The target is ribonuclease P protein component 2 from Pyrococcus horikoshii: MMRKLKTLPPTLRDKNRYIAFEIISDGDFTKDEVKELIWKSSLEVLGETGTAIVKPWLIKFDPNTKTGIVRCDREYVEYLRFALMLVSEFNGKRLIIRTLGVSGTIKRLKRKFLAKYGWK

The starting antibody Fv has a heavy chain (HC) and a light chain (LC), each numbered sequentially: VH: EVQLVQSGAEVKKPGSSVKVSCKASGGEFRFSNISWVRQAPGQGLEWMGGIVLLLKYTNYAQKFQGRVTITADESTSTAYMELSSLRSEDTAVYYCAREGGARGSRSFTSWGQGTLVTVSS VL: NFMLTQPHSVSESPGKTVTISCTRSSGDDSGFFVYWYQQRPGSAPTTVIYRSDKRPSGVPDRFSGSIDSSSNSASLTISGLKTEDEADYYCQSLDTESGTTVFGGGTKLTVL

Co-folded model of the target and the binder:
């Protein structure tokens, strides 16, 4: 189950970064499964304290294209990307998570990295 | 099989500093989260601070902010806790505890054997 | 910031079951993981439960952990009590807002 992150005041929310990613697998995944596998990887690689600092949060996942958006603290993007790169299986299904790009806004992220997957 | 071995007991004067070491063996040290926890005689466990090695992030309990410094040396797989401006109430056993590492059995907390620091005039 | 409250002491006979509570002072326990540590006299703590309900290798299955979100609490349950279980038990959780670690005050378990 994905840990719920604490809400920050609006003036601090520009501390976020958004990662576009693709799951490469013969299997299918639900949004809830993707939440769980991101959370599990973050906890295993960064620990509970590291996860609280990095603040991974799945924004959206399209099960048809297996693409999605995960948010994190802007200072720790590369550490979340590292944790995602280590994922190799979940619930008996093998997978690779490929990061497509990073942006400070969801709008730019979609335009630059997700438009070719039908994101609007 | 992660083991934490701490430096030996110390006797200190008020106003001085102590630096306790915590050497880790087994696993990948850089993926460790190391906490320092102390226990005064007859008292409970008190968190002092910790370091998330991969992120190079330290955090301290407010009570110890400004007096405690936590560092690590990846080349020797050793974490350190230094407590300054010692007082008699700092007499305690100081523990390091390790959480983390990539995947598998290393996901639970391991504890060092403890280091007694006695502060007496 | 929050506090973790444990009973000061509990006692029970060998072979019976005891439950030690750990109650969080603030009402929201979303993301609340609890760790349980056993400390025998003169010894360092050891982990008996991590991430609320998981046992490290080597911890007997008579130790179990659970969370009750409705009461904002966690429990350590020890069934089939043995005299060797006599120890102090601490719960611990992370304050995810401040990034600090919080310990309960500890519970002395006496096995008659």
């Amino acid at each position: 189950m994905m840990r719920k992150l604490k809400t920050l005041p609006p003036t601090l929310r520009d501390k976020n970064r958004y990662i576009a990613f693709e799951i490469i697998s013969d299997g299918d995944f639900t949004k809830d499964e993707v939440k769980e596998l991101i959370w599990k990887s973050s906890l295993e690689v960064l620990g509970e304290t590291g996860t609280a600092i990095v603040k991974p949060w799945l924004i959206k996942f399209d099960p048809n294209t297996k693409t999605g958006i995960v948010r994190c603290d802007r200072e720790y993007v590369e550490y979340l990307r590292f944790a995602l790169m280590l994922v190799s299986e979940f619930n008996g299904k093998r997978l690779i998570i490929r990061t497509l790009g990073v942006s400070g806004t969801i709008k730019r992220l979609k335009r630059k990295f997700l438009a070719k997957y039908g994101w609007k | 099989e992660v083991q934490l071995v701490q430096s030996g007991a110390e006797v200190k004067k008020p106003g001085s500093s102590v630096k306790v070491s915590c050497k880790a063996s087994g696993g990948e040290f850089r993926f460790s989260n190391i906490s320092w926890v102390r226990q005064a005689p007859g008292q409970g466990l008190e968190w002092m601070g910790g370091i998330v090695l991969l992120l190079k992030y330290t955090n301290y309990a407010q009570k110890f902010q400004g007096r405690v410094t936590i560092t690590a040396d990846e080349s020797t797989s050793t974490a350190y806790m230094e407590l300054s401006s010692l007082r008699s109430e700092d007499t305690a056993v100081y523990y390091c505890a390790r959480e983390g590492g990539a995947r598998g059995s290393r996901s639970f907390t391991s504890w060092g054997q403890g280091t007694l620091v006695t502060v007496s005039s | 910031n929050f506090m973790l409250t444990q009973p000061h002491s509990v006692s029970e006979s060998p072979g019976k079951t005891v439950t030690i509570s750990c109650t969080r002072s603030s009402g929201d326990d979303s993301g609340f993981f609890v760790y349980w540590y056993q400390q025998r006299p003169g010894s360092a703590p050891t982990t008996v439960i991590y991430r609320s309900d998981k046992r490290p290798s080597g911890v007997p299955d008579r130790f179990s952990g659970s969370i009750d979100s409705s009461s904002n609490s966690a429990s350590l349950t020890i069934s089939g009590l043995k005299t060797e279980d006599e120890a102090d038990y601490y719960c611990q959780s992370l304050d995810t807002e401040s990034g600090t670690t919080v310990f309960g005050g500890g519970t002395k378990l006496t096995v008659l």

All structures and outcomes here are computed predictions, and none rests on a binding measurement.

The first variant swaps LC Thr96, which rests against target Ala52, to Ser. Predicted binding is essentially unchanged, and the starting design stays. Ser only grazes Ala52, so the contact made by Thr appears dispensable.

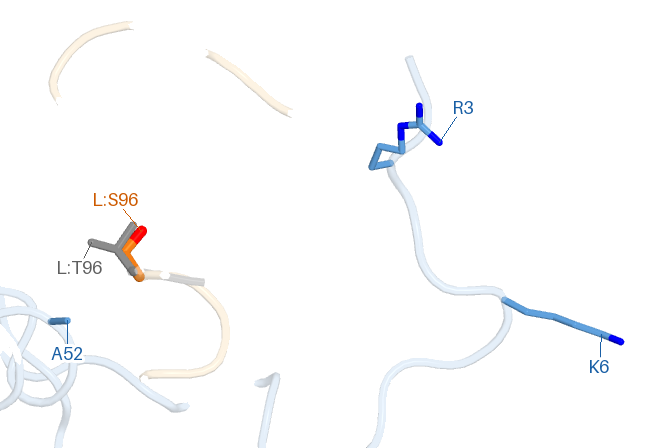
LC Thr96 to Ser near target Arg3, Lys6 and Ala52, with the old side chain gray, the new one orange and target residues blue. Each close-up shows one of several predicted models, with close polar atoms joined by dashes; a bond that most other predictions lack is treated as absent in the text.

The next variant combines HC Asn33 to Leu, Leu54 to Phe, Tyr57 to Lys and Arg103 to Lys. Asn33 and Arg103 hydrogen-bond to the target backbone at Leu46 and Leu86, while Leu54 and Tyr57 touch target Tyr79 and Ile53. The variant ranks far worse. No reliable pose emerges, so contacts cannot explain the loss.

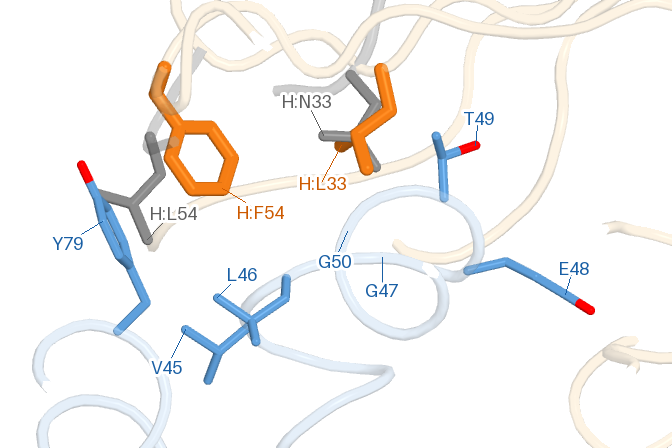
HC Asn33 to Leu and Leu54 to Phe, with target Val45 through Gly50 and Tyr79.

HC Gly101 to His and Ala102 to Leu alter residues that skim target Glu44, while LC Thr101 to Trp replaces one with no stable contact. Predicted affinity increases, and all three swaps are kept. Trp lies against target Glu48 and hydrogen-bonds to Thr49, whereas the HC pair still only skims Glu44. The indole's broad face and NH donor may explain the gain, but no swap is isolated.

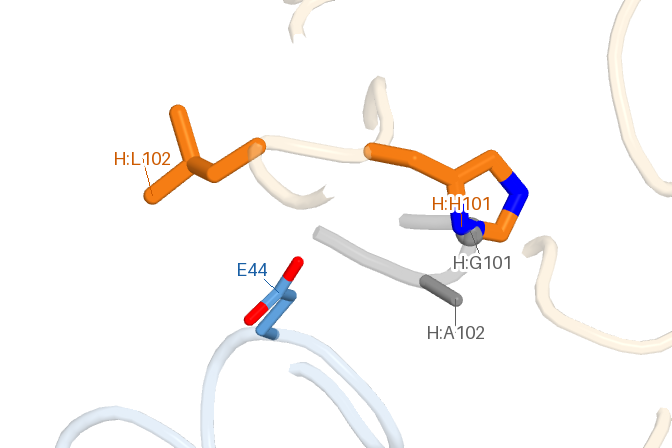
HC Gly101 to His and Ala102 to Leu beside target Glu44, with the old binder laid onto the new pose.

HC Asn59, which has no lasting target contact, changes to Trp. The variant ranks about level with the best design so far and is set aside. Trp reaches target Thr49, but contacts lost elsewhere may offset this.

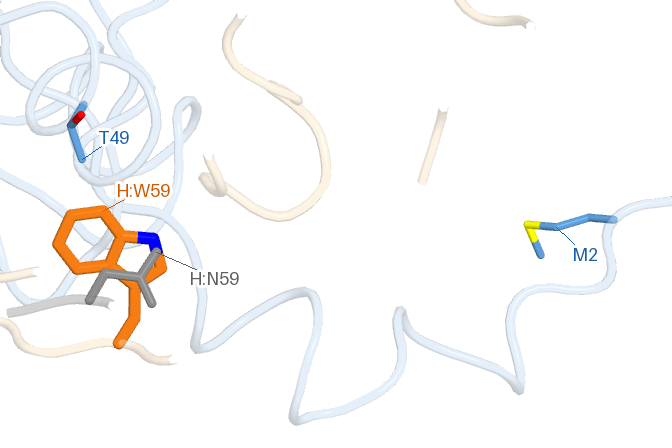
HC Asn59 to Trp, with target Met2 and Thr49.

HC Tyr57 to Trp comes with LC Glu97 to Gln and LC Trp101 to His. Tyr57 touches target Thr49 and Ile53, Glu97 grazes target Lys6, and Trp101 engages target Glu48 and Thr49. Predicted binding is about the same, and nothing is kept. Trp57 retains Ile53 and LC His101 retains the hydrogen bond to Thr49, which suggests that both are adequate substitutes.

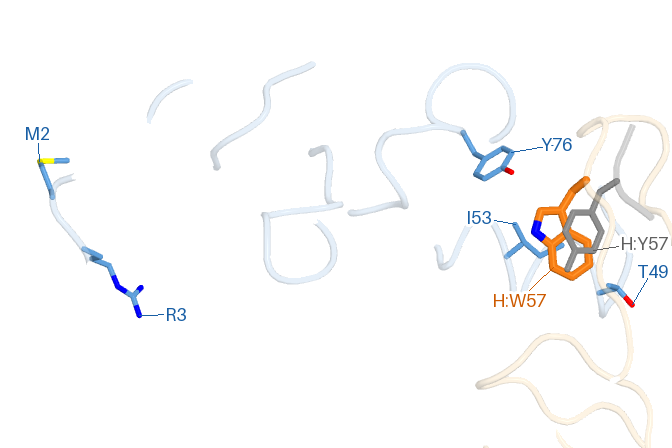
HC Tyr57 to Trp, with target Thr49, Ile53 and Tyr76.

HC Asn33 to Thr replaces a side chain that hydrogen-bonds to the backbone of target Leu46. The variant comes out ahead in the prediction and is carried forward. Thr hardly reaches Leu46, but HC His101 now settles against target Val45 and Leu46 and hydrogen-bonds to the Val45 backbone. The shorter side chain may make room for the histidine.

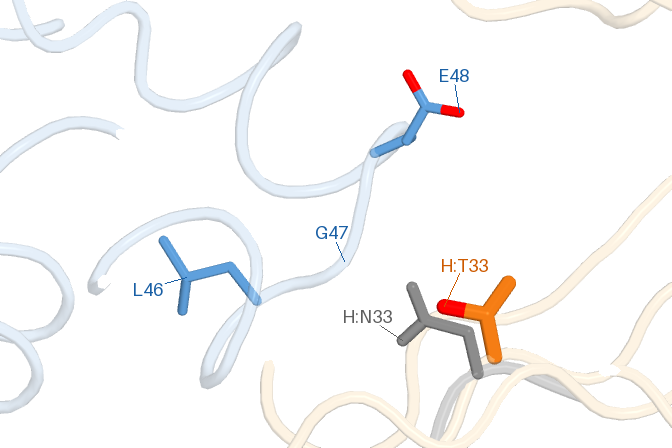
HC Asn33 to Thr, with target Leu46, Gly47 and Glu48.

HC Val52 to Tyr, HC Arg103 to His and LC Leu94 to Glu replace residues that meet target Thr49, Glu44 (faintly) and Glu48, respectively. Predicted affinity is far lower. The pose is too uncertain to interpret, although crowding by Tyr and repulsion between the new Glu and target Glu48 are plausible causes.

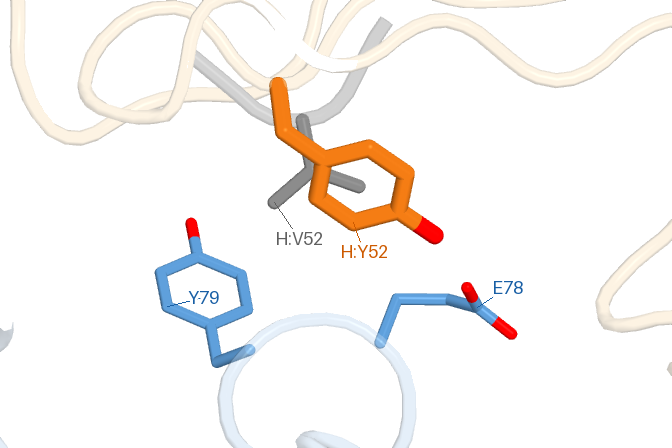
HC Val52 to Tyr near target Glu78 and Tyr79, with the old binder laid onto the new pose.

HC Phe31 to Tyr, Thr33 to Met and Gly104 to Asn accompany LC Phe33 to Lys. On the target, Phe31 touches Phe82, Thr33 grazes Leu46, and LC Phe33 covers Leu43 and Glu48; Gly104 has no regular partner. Predicted binding is greatly reduced. Tyr keeps Phe82 and Met reaches target Thr49, but Lys makes only marginal contact and HC His101 loses target Val45 and Leu46. Both the bulk of Met and the missing LC ring may contribute.

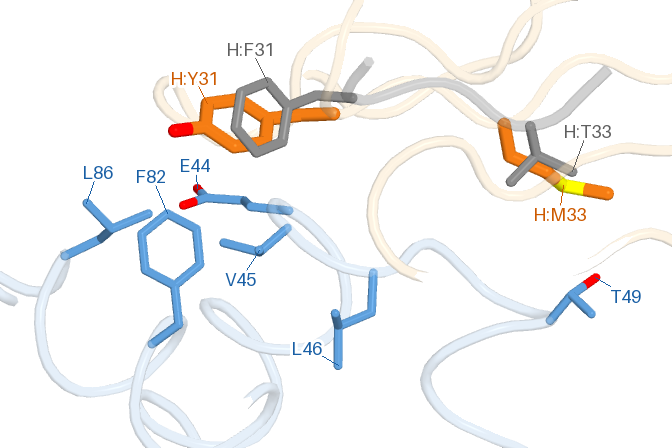
HC Phe31 to Tyr and Thr33 to Met, with target Val45, Leu46, Thr49 and Phe82.

HC Tyr57 to Val is combined with LC Arg51 to Trp and LC Gly99 to Thr. Tyr57 rests on target Thr49 and Ile53, while Arg51 and Gly99 brush target Leu43 and Thr49. The variant ranks worse. Val touches target Ile53 and Tyr76, Trp engages Leu43 and Glu48, and Thr meets Ala52. However, HC His101 again loses target Val45 and Leu46, which may outweigh these additions.

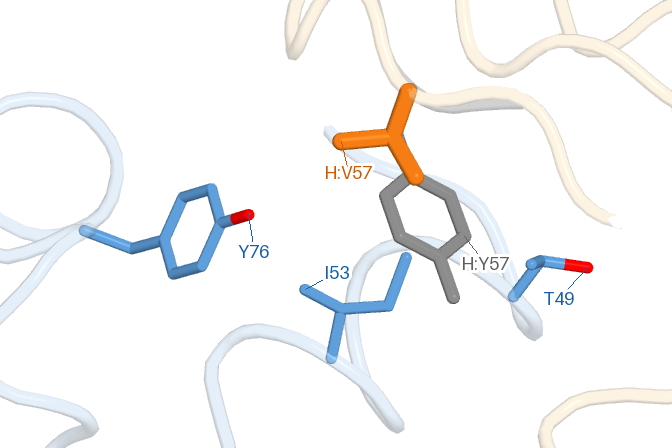
HC Tyr57 to Val, with target Thr49, Ile53 and Tyr76.

HC His101 to Asn removes a ring that lies along target Val45, Leu46 and Gly47 and hydrogen-bonds to the Val45 and Gly47 backbone. Predicted affinity decreases. Asn merely brushes target Glu44, so the smaller amide apparently cannot reproduce the ring's fit.

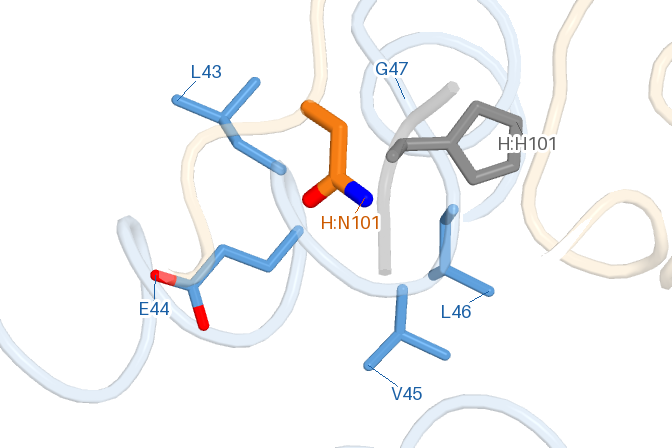
HC His101 to Asn, with target Leu43 through Gly47.

LC Tyr35, which touches and hydrogen-bonds to target Glu48, becomes Arg. Predicted binding is slightly improved, and the swap is kept. Arg forms a salt bridge with Glu48, and LC Arg51 also closes in on that residue. Charge pairing probably supplies the small advantage.

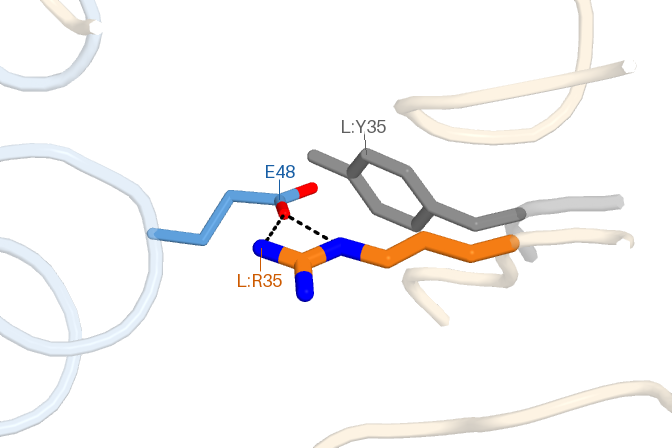
LC Tyr35 to Arg beside target Glu48.

HC His101 to Tyr changes the residue that now spans target Glu44 through Gly47 and bonds to the backbone there. The variant comes out behind in the prediction. Tyr contacts only Glu44 and Val45 and lacks those hydrogen bonds, suggesting that an aromatic ring needs histidine's size and nitrogen placement to suit this site.

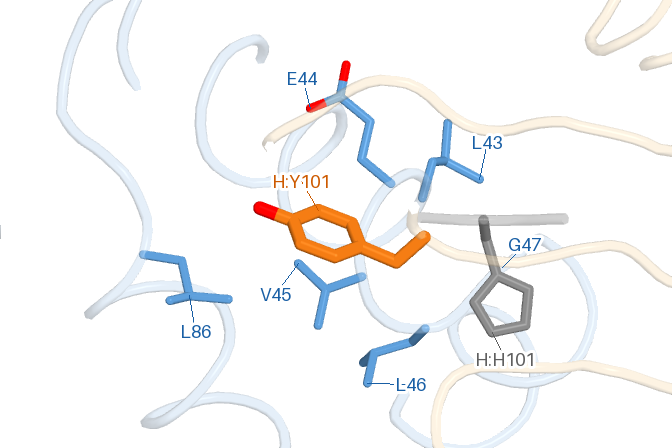
HC His101 to Tyr, with target Leu43 through Gly47 and Leu86.

Another variant carries HC Tyr57 to Lys, Glu99 to Leu and Gly104 to Lys. Tyr57 touches target Ile53, Gly104 skims target Glu44, and Glu99 hydrogen-bonds to the backbone of target Glu48 despite their like charges. Predicted affinity holds roughly steady, and the swaps are dropped. Lys57 keeps Ile53, Leu99 scarcely meets Glu48, and Lys104 finds no stable partner. Relief of repulsion may balance the lost bond.

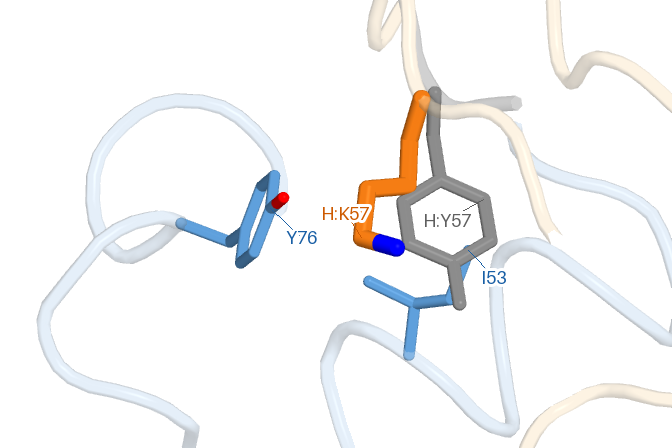
HC Tyr57 to Lys, with target Ile53 and Tyr76.

HC Tyr57 to Lys is next joined by LC Phe32 to Ser and LC Arg35 to Tyr. Tyr57 meets target Ile53, Phe32 has no consistent contact, and Arg35 pairs with target Glu48. The variant ranks about the same and is not adopted. Lys holds Ile53 and Tyr35 restores its hydrogen bond to Glu48, consistent with the salt bridge offering only a small edge.

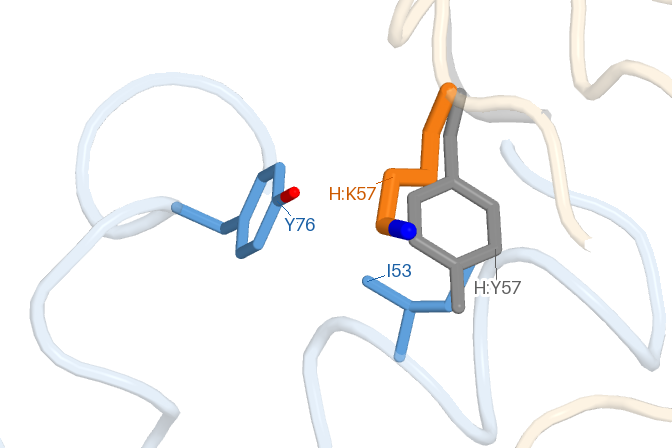
HC Tyr57 to Lys beside target Ile53 and Tyr76.

HC Glu99 to Pro and Leu102 to Asn come with LC Phe33 to His and Leu94 to Ser. Leu102 grazes target Glu44 and the others touch target Glu48, with Phe33 also reaching target Trp39 and Leu94 target Ala52. Predicted affinity decreases sharply. Asn and Ser hydrogen-bond to Glu44 and Glu48, but Pro99 and His33 disengage, and HC His101 loses target Val45. Lost hydrophobic packing or a loop distorted by Pro could be responsible.

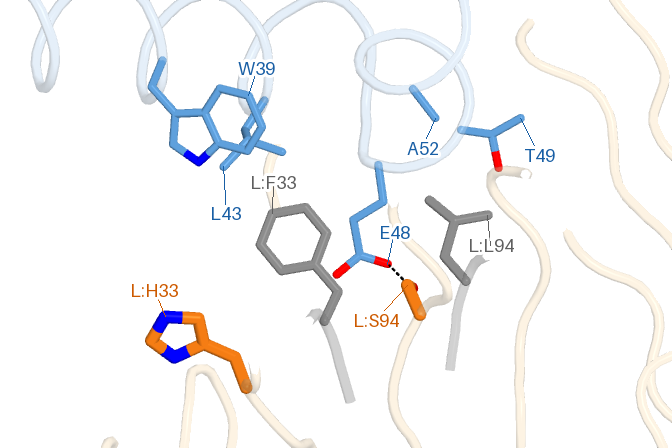
LC Leu94 to Ser and Phe33 to His, with target Trp39, Leu43, Glu48, Thr49 and Ala52.

HC Tyr57 to Leu, LC Thr96 to Asn and LC Trp101 to Tyr affect contacts with target Ile53, Ala52 and the Glu48–Thr49 pair, respectively. Predicted binding is reduced. Leu touches target Ile53 and Tyr76, Asn makes only glancing contact, and Tyr101 bonds to Glu48 instead of Thr49. The Thr49 bond, which His preserves at this position, may matter, though the swaps are not separated.

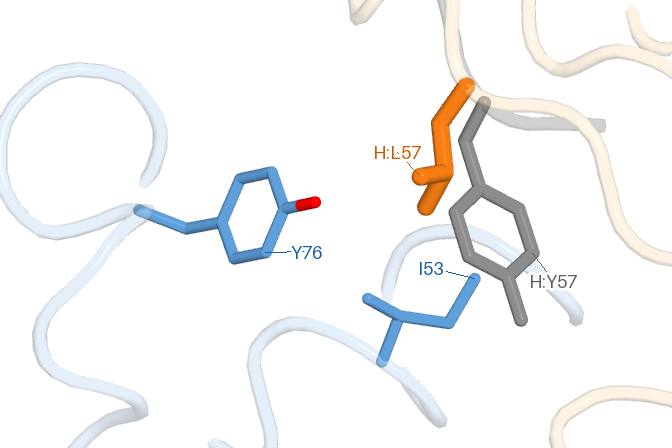
HC Tyr57 to Leu, with target Ile53 and Tyr76.

HC Tyr57 to Ile and Glu99 to Lys are combined with LC Arg35 to His and Leu94 to Asn. Tyr57 lies on target Ile53, and the other three surround target Glu48. The variant comes out far behind in the prediction. Lys99 forms a salt bridge with Glu48 and His35 hydrogen-bonds to it, but HC Phe31 leaves target Phe82 and HC His101 loses its bond to target Gly47. Ile57 also reaches target Met1 and Met2, suggesting a rearranged interface.

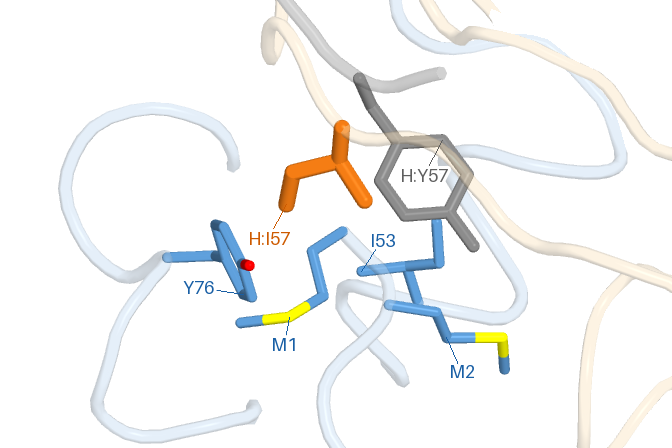
HC Tyr57 to Ile, with target Met1, Met2, Ile53 and Tyr76.

HC Arg30 to Ile and Tyr57 to Lys accompany LC Phe32 to Ser and Thr96 to Ser. Arg30 and Phe32 lack stable contacts, while Tyr57 and Thr96 touch target Ile53 and Ala52. Predicted affinity is higher, and all four swaps are kept. Lys retains Ile53, Ser96 skims target Ala52 and Lys55, and Ile30 and Ser32 remain unengaged. HC Arg103 regains target Leu86, though HC His101 loses its bond to target Gly47. These contacts do not clearly explain the gain, and no single swap can be credited.

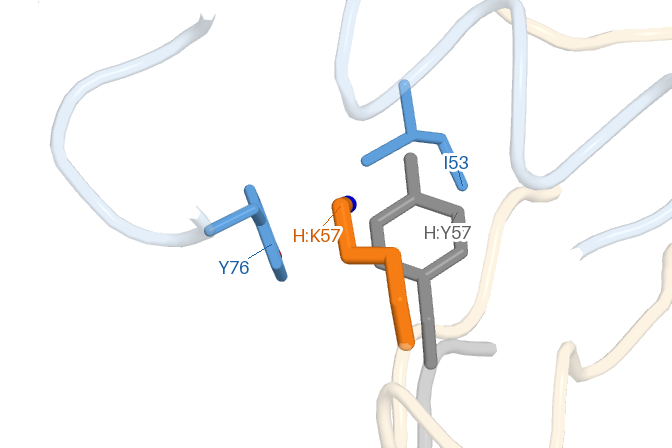
HC Tyr57 to Lys near target Ile53 and Tyr76.

This variant is the best overall, with a confidently modelled interface and far higher predicted affinity than the start: VH: EVQLVQSGAEVKKPGSSVKVSCKASGGEFIFSTISWVRQAPGQGLEWMGGIVLLLKKTNYAQKFQGRVTITADESTSTAYMELSSLRSEDTAVYYCAREGHLRGSRSFTSWGQGTLVTVSS VL: NFMLTQPHSVSESPGKTVTISCTRSSGDDSGSFVRWYQQRPGSAPTTVIYRSDKRPSGVPDRFSGSIDSSSNSASLTISGLKTEDEADYYCQSLDSESGTWVFGGGTKLTVL

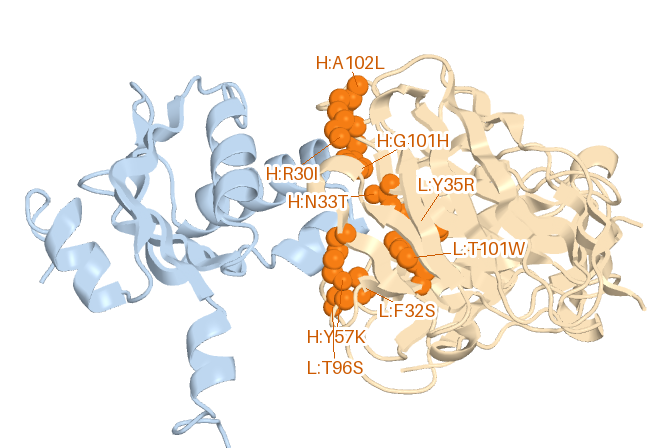
The final complex, with the target pale blue, the binder pale orange and side chains that differ from the start as orange spheres.

The predictions favor a binder that closely surrounds target Leu43 through Thr49. At HC 101, His combines packing with a hydrogen bond to the target backbone and outranks Asn and Tyr; a compact Thr at HC 33 appears to support it. Around target Glu48, the preferred set is Phe at LC 33, Leu at LC 94, Arg (narrowly over Tyr) at LC 35, and a ring at LC 101 that can hydrogen-bond to target Thr49.

Hydrophobic contacts complete the modelled site, with HC Phe31 on target Phe82, HC Val52 on target Thr49 and Gly50, and HC Leu54 and Leu55 on the target patch around Ile53, Tyr76 and Tyr79. HC 57 is more tolerant, since Tyr, Trp and Lys all reach Ile53.

The predictions disfavor combinations that dislodge HC His101, put larger hydrophobic residues at HC 33 or 52, or make LC 33 or 94 polar, although that evidence comes from grouped swaps. An added contact or salt bridge does not by itself ensure better predicted binding.